Designing a minibinder against a CopG family protein

The target is a ribbon-helix-helix protein of the CopG family from Cyanophyceae, possibly a single domain of it.

Target sequence: MKKKRLNLELSEEAYNQLEKLAEALGKNKAEILRTGLALYGIAEEEREKGRRLGVVEDDKVVKEILIP

Starting design, a 93-residue minibinder: NEPLLRVTVTSDDDEDEKELRFLIFLAITILFVILSLFGIKERTITVDIEEDKNGNATFIFTFSSGRTITAFVDKNGIYIYDENGKLVEFIPL

Structure prediction before any mutation:
């Protein structure tokens, strides 16, 4: 059995942004969670290879997606 | 400027950094769901994570008020329980 303890502190701004996003999208929170986990997994796998996620337009990377 | 989220690891009996990053991300994501489900306004949370030998994980979220919410994660998804141990949400993965 492995054990970890974390202390998390959200700023008021972070909390408000999360509430606003949930309201504005009107989407099932579970689906958003599943999509986020999938993207996180891809990003971690690519980080191991020295690559990062990007947005492509006409075969050109126009934006980099940063995952902490 | 204060960061949007501060994470402090106060106890860790496993040195796998990749797993730690994943568990932190998962804890934050589950916390988001919990805050929305229960209408909790508290922003300081202690998370205890216990992983069994089968790879299943239990997340115990303790809020500053003393209130606790538990989530269990297995291969099928995420189970969120209220303070009385009643299942209130299942998120298939």
């Amino acid at each position: 059995m492995k054990k970890k303890r974390l202390n998390l502190e959200l700023s008021e701004e972070a909390y408000n942004q999360l509430e606003k996003l949930a309201e504005a999208l009107g989407k099932n929170k579970a689906e958003i969670l599943r999509t986020g986990l999938a993207l996180y997994g891809i990003a971690e796998e690519e980080r191991e290879k020295g690559r990062r996620l990007g947005v492509v337009e006409d075969d050109k990377v126009v934006k980099e997606i940063l995952i902490p | 400027n204060e960061p949007l989220l501060r994470v402090t690891v106060t106890s860790d009996d496993d040195e796998d950094e990749k797993e730690l990053r994943f568990l932190i991300f998962l804890a934050i994501t589950i916390l988001f769901v919990i805050l929305s489900l229960f209408g909790i306004k508290e922003r300081t949370i202690t998370v205890d994570i216990e992983e069994d030998k089968n790879g299943n994980a239990t997340f115990i979220f303790t809020f500053s008020s003393g209130r606790t919410i538990t989530a269990f994660v297995d291969k099928n998804g995420i189970y969120i329980y209220d303070e009385n141990g009643k299942l209130v949400e299942f998120i298939p993965l």

The site combines a target strand, Lys2 to Leu10, with helical surfaces that include Tyr15, Leu18, Leu33, Leu37 and Tyr40. The binder's first and second strands flank the target strand, and its first helix lies against the target's helices. Every structure and binding effect described here is a computed prediction, not a measurement.

Each replacement is made in the binder. Each trial is built on, and compared with, the parent sequence, meaning the best design so far.

Trial 1. Q: Binder Leu31, in the first helix, only grazes target Leu8 and Leu10. What does p.Leu31Tyr do? A: Predicted binding is essentially unchanged, and the replacement is set aside. Tyrosine settles against target Leu10, but small contact gains and losses elsewhere may leave no net benefit.

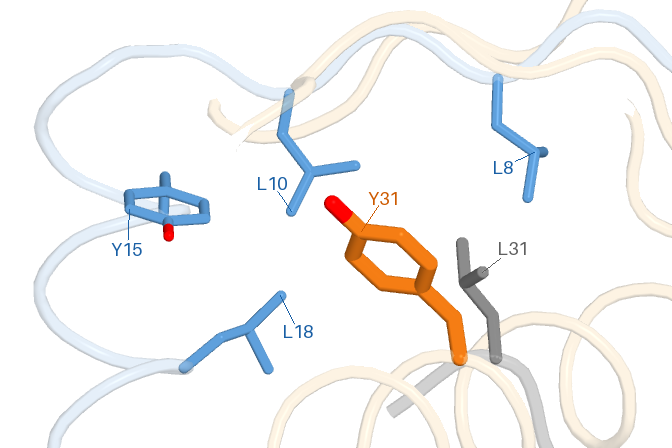
Binder p.Leu31Tyr with target Leu8, Leu10, Tyr15 and Leu18, showing the old side chain in gray, the new one in orange and target residues in blue. Here and below, any dashes link polar atoms that lie close in one sampled model; the text counts only contacts that most of the models share.

Trial 2. Q: What if the same loosely engaged leucine takes a different branching pattern, through p.Leu31Ile? A: Predicted binding stays about level, so Leu31 remains. Isoleucine rests on target Leu8. As with tyrosine, a little extra nonpolar contact from here seems to count for little.

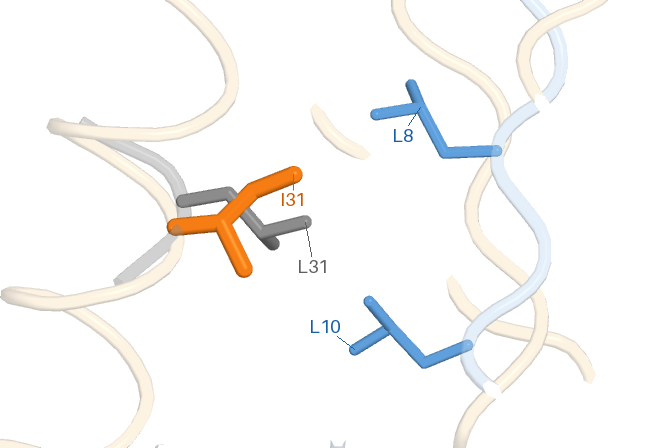
Binder p.Leu31Ile beside target Leu8 and Leu10.

Trial 3. Q: Binder Phe25, also in the first helix, lies across target Gly36, Leu37 and Tyr40. How does p.Phe25Leu fare? A: It leaves predicted binding about the same and is not kept. The smaller leucine retains only the Tyr40 contact, suggesting that the ring's wider reach is dispensable in this parent sequence.

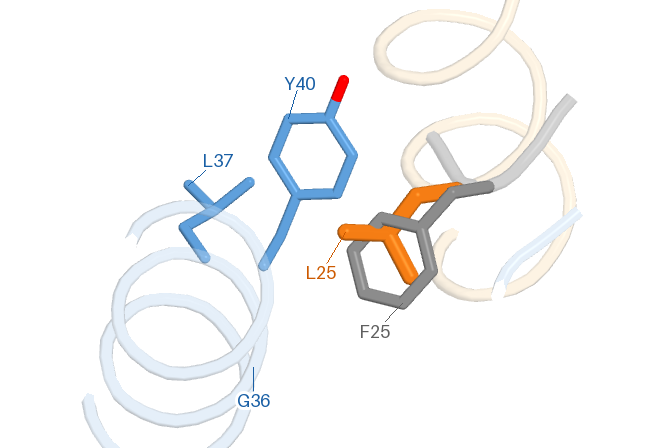
Binder p.Phe25Leu with target Gly36, Leu37 and Tyr40.

Trial 4. Q: Binder Thr8, in the first strand, forms a backbone hydrogen bond with target Asn7. What follows when p.Thr8Ala joins p.Phe25Ala, which removes the ring lying on target Gly36, Leu37 and Tyr40? A: Predicted binding hardly moves, and neither is kept. Ala25 still touches target Tyr40, and Ala8 preserves the bond to Asn7, probably because it needs only main-chain atoms.

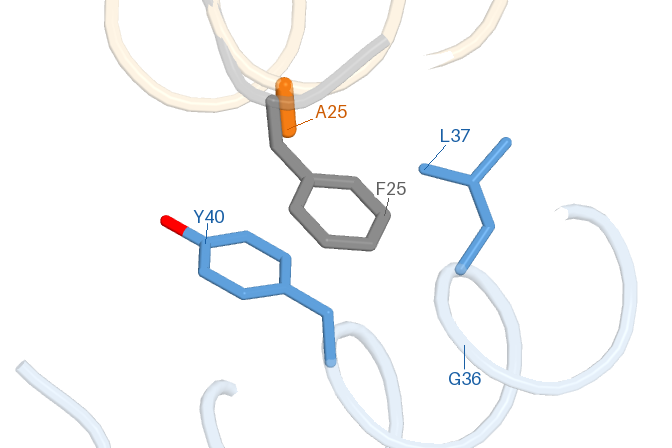
Binder p.Phe25Ala with target Gly36, Leu37 and Tyr40.

Trial 5. Q: Binder Phe32, in the first helix, touches target Leu18; binder loop residue Arg43 hydrogen-bonds to the backbone of target Leu10 and contacts Ser11, Glu12 and Tyr15. What comes of p.Phe32Met with p.Arg43Lys? A: The parent sequence stands, with predicted binding roughly unchanged. Methionine still meets target Leu18, while lysine keeps the main-chain pairing and forms a salt bridge with target Glu12. Both plausibly preserve enough of the old chemistry.

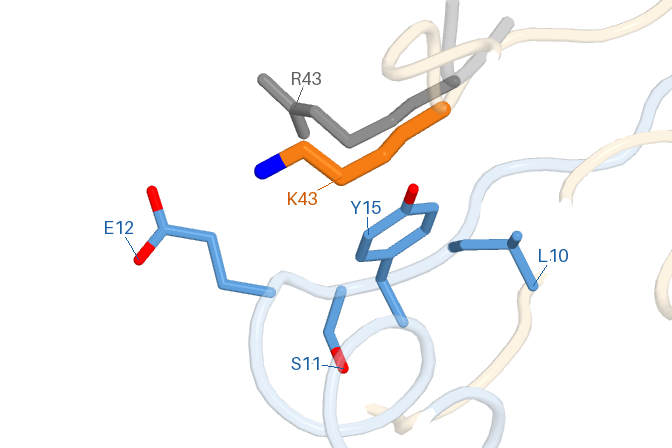
Binder p.Arg43Lys with target Leu10, Ser11, Glu12 and Tyr15.

Trial 6. Q: Binder Pro92, in the last strand, hydrogen-bonds through its backbone to target Arg34. What is the effect of p.Pro92Arg? A: No real change appears in predicted binding, and proline stays. Arginine makes the same backbone bond, which seems indifferent to this side-chain swap.

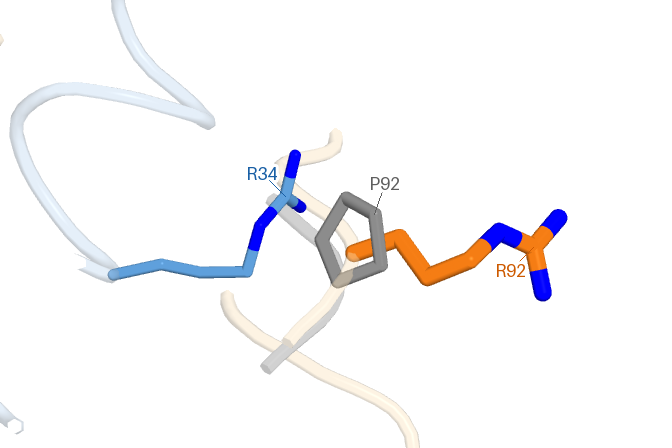
Binder p.Pro92Arg beside target Arg34.

Trial 7. Q: Binder Ile28, in the first helix, has no consistent target contact. What happens with p.Ile28Met? A: Predicted binding is about the same, so isoleucine stays. The longer methionine reaches target Leu8, but hydrogen bonds to target Arg5 and Ser11 disappear, perhaps offsetting that gain.

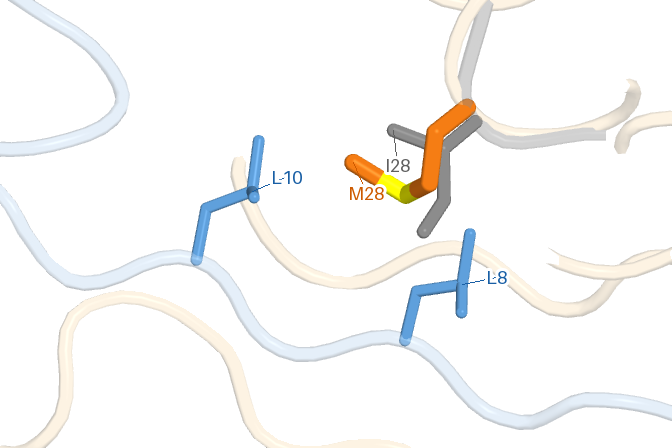
Binder p.Ile28Met with target Leu8 and Leu10.

Trial 8. Q: Binder Leu5, in the first strand, rests on target Leu10, and binder Phe32 on target Leu18. How does p.Leu5Ile with p.Phe32Tyr compare? A: Predicted binding is improved, and both enter the parent sequence. Ile5 keeps the Leu10 contact, while Tyr32 spreads over target Leu18, Leu21 and Leu25. Broader cover of these nonpolar side chains may help, although neither replacement is tested alone.

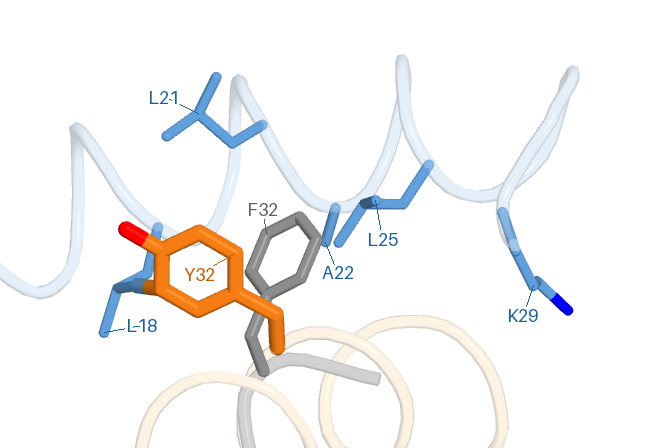
Binder p.Phe32Tyr with target Leu18, Leu21, Ala22, Leu25 and Lys29.

Trial 9. Q: Binder loop residue Pro3 brushes target Ser11, and binder Ile5 sits on target Leu10. What do p.Pro3Val and p.Ile5Met bring? A: The pair reduces predicted binding and is dropped. Both local contacts persist, but farther along the strand the binder loses a backbone bond to target Arg5 and Asp12's salt bridge to target Lys4. Strand pairing may be loosened, though the contacts do not show how.

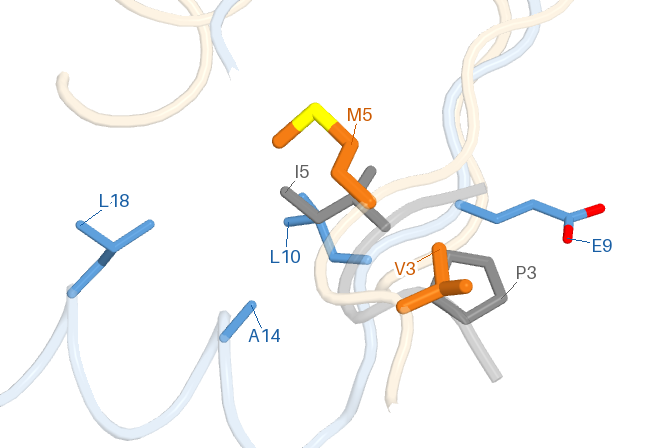
Binder p.Ile5Met and p.Pro3Val with target Glu9, Leu10, Ala14 and Leu18.

Trial 10. Q: Binder Asp48, in the second strand, forms a salt bridge with target Arg5. What results from p.Asp48Asn? A: Predicted binding is effectively unchanged, and aspartate stays. Neutral asparagine lies against Arg5 and hydrogen-bonds to it, so a polar partner appears sufficient.

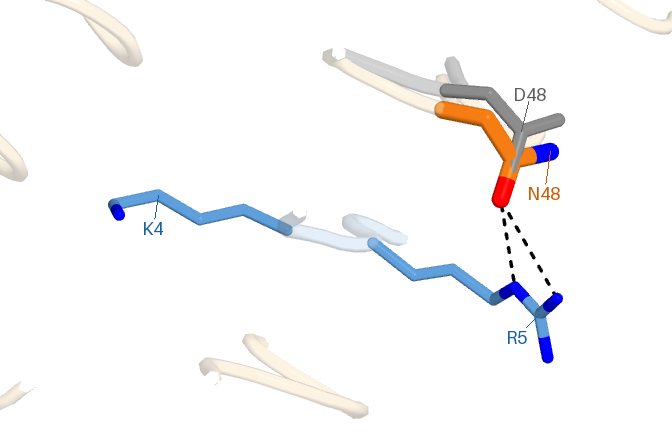
Binder p.Asp48Asn with target Lys4 and Arg5.

Trial 11. Q: Binder Ser36, in the first helix, touches target Ala22 and hydrogen-bonds to its backbone; binder loop residue Lys41 meets target Tyr15 and forms a salt bridge with Glu19. What about p.Ser36Tyr with p.Lys41Arg? A: Both are carried forward, as predicted binding is improved. Tyr36 gives up the hydrogen bond but covers target Ala22, Leu25, Gly26 and Lys29. Arg41 keeps Tyr15, without the salt bridge in this model, and binder Tyr32 gains a hydrogen bond to target Gln17. The new ring may fill space that serine leaves open, but its share cannot be separated from arginine's.

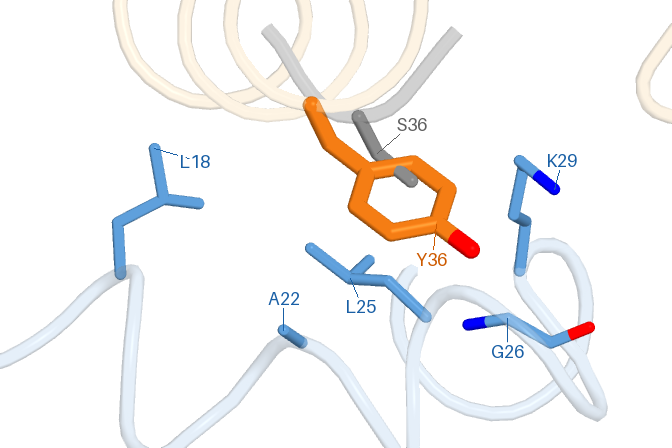
Binder p.Ser36Tyr with target Leu18, Ala22, Leu25, Gly26 and Lys29.

Trial 12. Q: In the binder's first helix, Phe25 covers target Gly36, Leu37 and Tyr40, while Leu35 touches target Tyr15 and Leu18. What do p.Phe25Ile and p.Leu35Val do? A: Predicted binding is reduced, so both are discarded. Val35 keeps its partners, while Ile25 holds only Tyr40. Leucine and alanine lose that same reach at no evident cost in an earlier parent sequence, so lost contact is an incomplete explanation. Both new residues branch near the backbone, which helices may accommodate poorly.

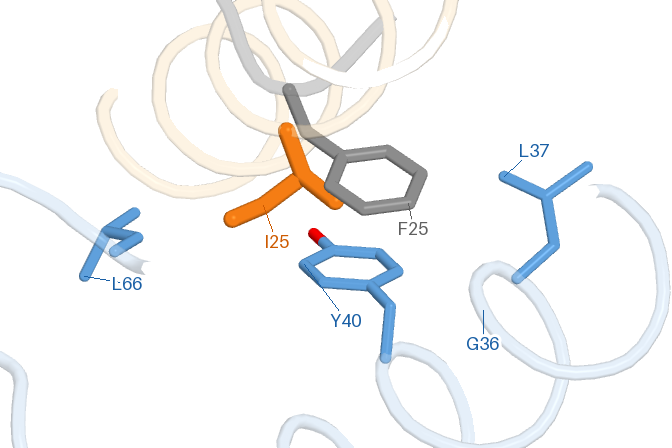
Binder p.Phe25Ile with target Gly36, Leu37, Tyr40 and Leu66.

Trial 13. Q: Binder Arg21, in the first helix, forms a salt bridge with target Glu44 and lies against the like-charged Arg47; binder loop residue Glu42 bonds through its backbone to target Tyr15. What follows from p.Arg21Met with p.Glu42Tyr? A: Reduced predicted binding leaves the parent sequence in place. Tyr42 retains the backbone bond, but Met21 only skims target Tyr40 and Pro68. Losing the salt bridge may outweigh any relief of repulsion, though tyrosine could also contribute.

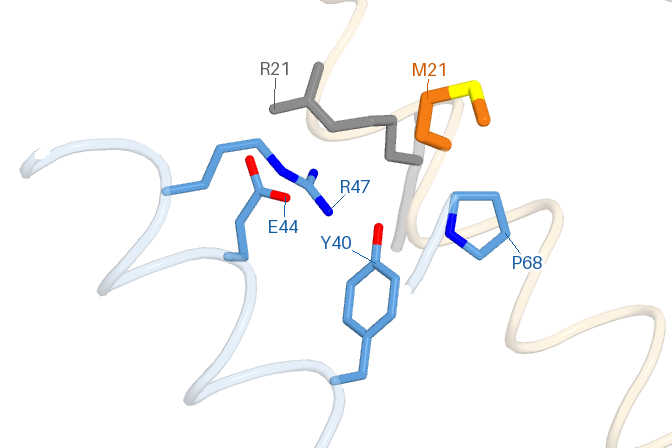
Binder p.Arg21Met with target Tyr40, Glu44, Arg47 and Pro68.

Trial 14. Q: Binder Leu37, in the first helix, touches target Lys29; binder Val47, in the second strand, pairs with target Leu6 and nestles against Leu6 and Leu8. How do p.Leu37Tyr and p.Val47Asp fare? A: Predicted binding is greatly reduced, and both are rejected. The complex cannot be modelled reliably, so the new contacts are unknown. Burying a negative charge among leucines is a likely cause, but the bulkier Tyr37 cannot be excluded.

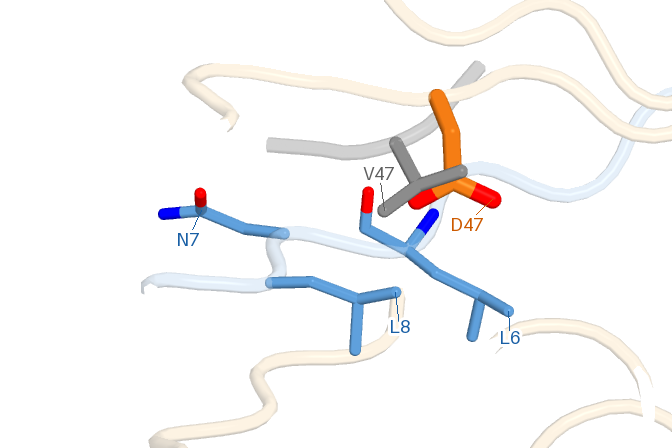
Binder p.Val47Asp with target Leu6, Asn7 and Leu8.

Trial 15. Q: Binder Thr46, in the second strand, leans on target Arg5, and binder Phe25 spans target Gly36, Leu37 and Tyr40. What is the result of p.Phe25Ser with p.Thr46Tyr? A: Neither is kept, because predicted binding is reduced. Ser25 touches only target Tyr40, and Tyr46 turns to target Asn7. Since alanine at 25 is tolerated earlier, small size is a doubtful explanation; serine's polarity or the new tyrosine may matter.

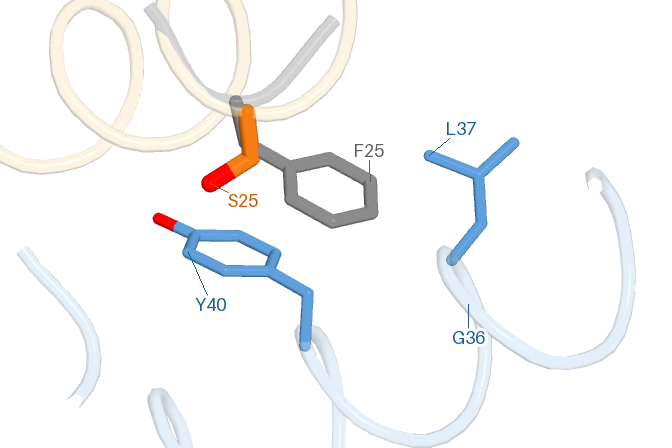
Binder p.Phe25Ser with target Gly36, Leu37 and Tyr40.

Trial 16. Q: Binder Arg6, in the first strand, pairs with and lies against target Glu9; binder Thr44, in the second, grazes target Asn7, Leu8 and Glu9. What happens with p.Arg6Ala and p.Thr44Leu? A: Predicted binding is sharply reduced, and the pair is dropped. Ala6 keeps only the backbone bond, while Leu44 touches target Leu8 and bonds through its backbone to target Tyr15. Binder Ser11 and Asp12 let go of target Arg5 and Lys4, but similar losses accompany the neutral trial 4, so the contacts do not explain so large a fall.

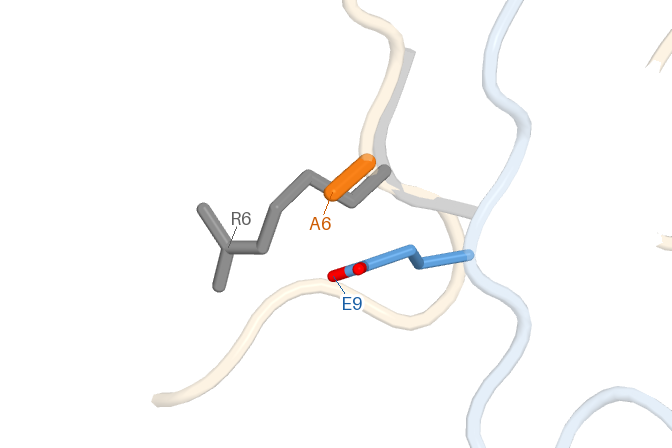
Binder p.Arg6Ala beside target Glu9.

Trial 17. Q: Binder Asp48 forms its salt bridge with target Arg5, and binder Ile78, in the fifth strand, scarcely reaches target Leu33. What do p.Asp48Thr and p.Ile78Asp change? A: Predicted binding holds about steady, and neither is adopted. Thr48 touches target Lys3 and, like asparagine, hydrogen-bonds to Arg5. Asp78 remains marginal to the interface, which may be why its charge is tolerated.

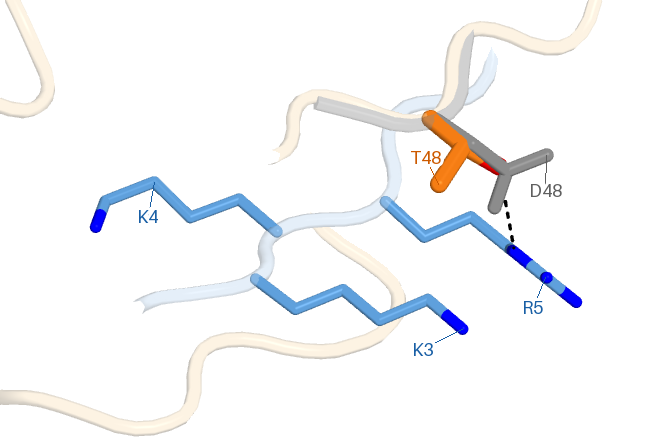
Binder p.Asp48Thr with target Lys3, Lys4 and Arg5.

Trial 18. Q: Binder Glu51, in the second strand, makes a backbone hydrogen bond with target Lys2. What does the charge reversal p.Glu51Lys do? A: It leaves predicted binding largely unchanged, and glutamate stays. The backbone bond survives, and the flexible lysine can presumably avoid the target's nearby positive charges.

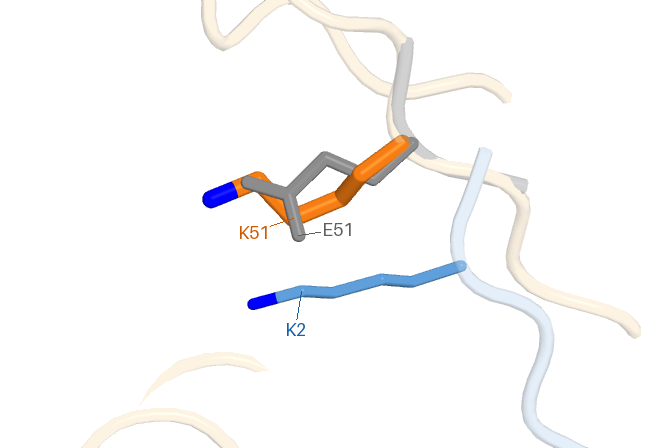
Binder p.Glu51Lys beside target Lys2.

Trial 19. Q: Binder Thr29, in the first helix, contacts target Leu33. What comes of p.Thr29Leu? A: Predicted binding is improved, and leucine joins the parent sequence. It touches both target Leu33 and Leu37. With no accompanying replacement, the gain belongs to this position, probably because a longer, nonpolar side chain suits these leucines better than threonine's hydroxyl does.

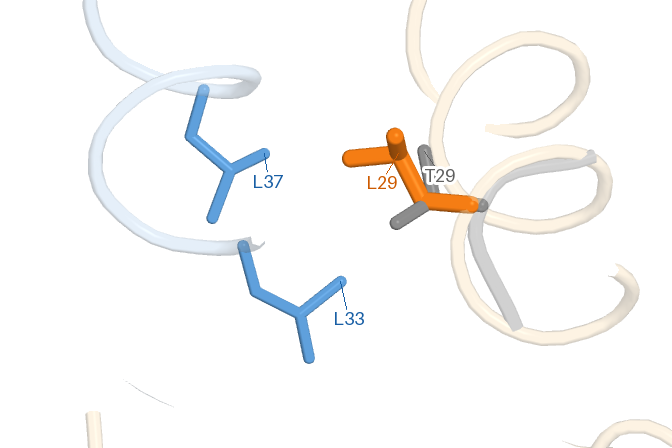
Binder p.Thr29Leu with target Leu33 and Leu37.

The overall best design carries p.Leu5Ile, p.Thr29Leu, p.Phe32Tyr, p.Ser36Tyr and p.Lys41Arg. Its predicted binding is greatly improved over the start, and its interface is modelled with confidence.

Final sequence: NEPLIRVTVTSDDDEDEKELRFLIFLAILILYVILYLFGIRERTITVDIEEDKNGNATFIFTFSSGRTITAFVDKNGIYIYDENGKLVEFIPL

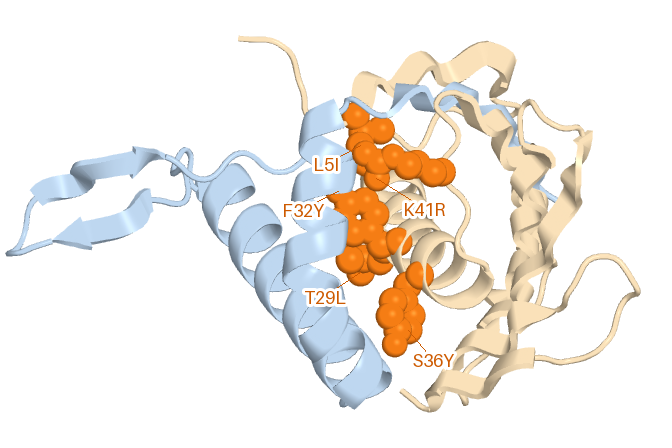
The whole final complex, with the target in pale blue, the binder in pale orange and side chains that differ from the start as orange spheres.

What does this target want from a binder? The predictions favor backbone pairing along both edges of its Lys2 to Leu10 strand, with nonpolar binder residues such as Ile5, Val7, Val9, Val47 and Ile49 covering target Leu6, Leu8 and Leu10. Against the target's helices, they favor leucine at binder position 29, facing target Leu33 and Leu37. Tyrosines at binder positions 32 and 36 cover the surface from target Gln17 to Lys29, although each is supported only as part of a pair, with Ile5 and Arg41 respectively.

The predictions also favor retaining binder Arg21 opposite target Glu44 and Arg6 beside target Glu9, again on paired evidence. Binder position 48 accepts neutral polar partners for target Arg5, and positions 28, 31, 51 and 92 tolerate the replacements tried. The combinations to avoid are those that reduce predicted binding, above all Asp47 with Tyr37, which brings a charge to the target's strand leucines, and Ala6 with Leu44.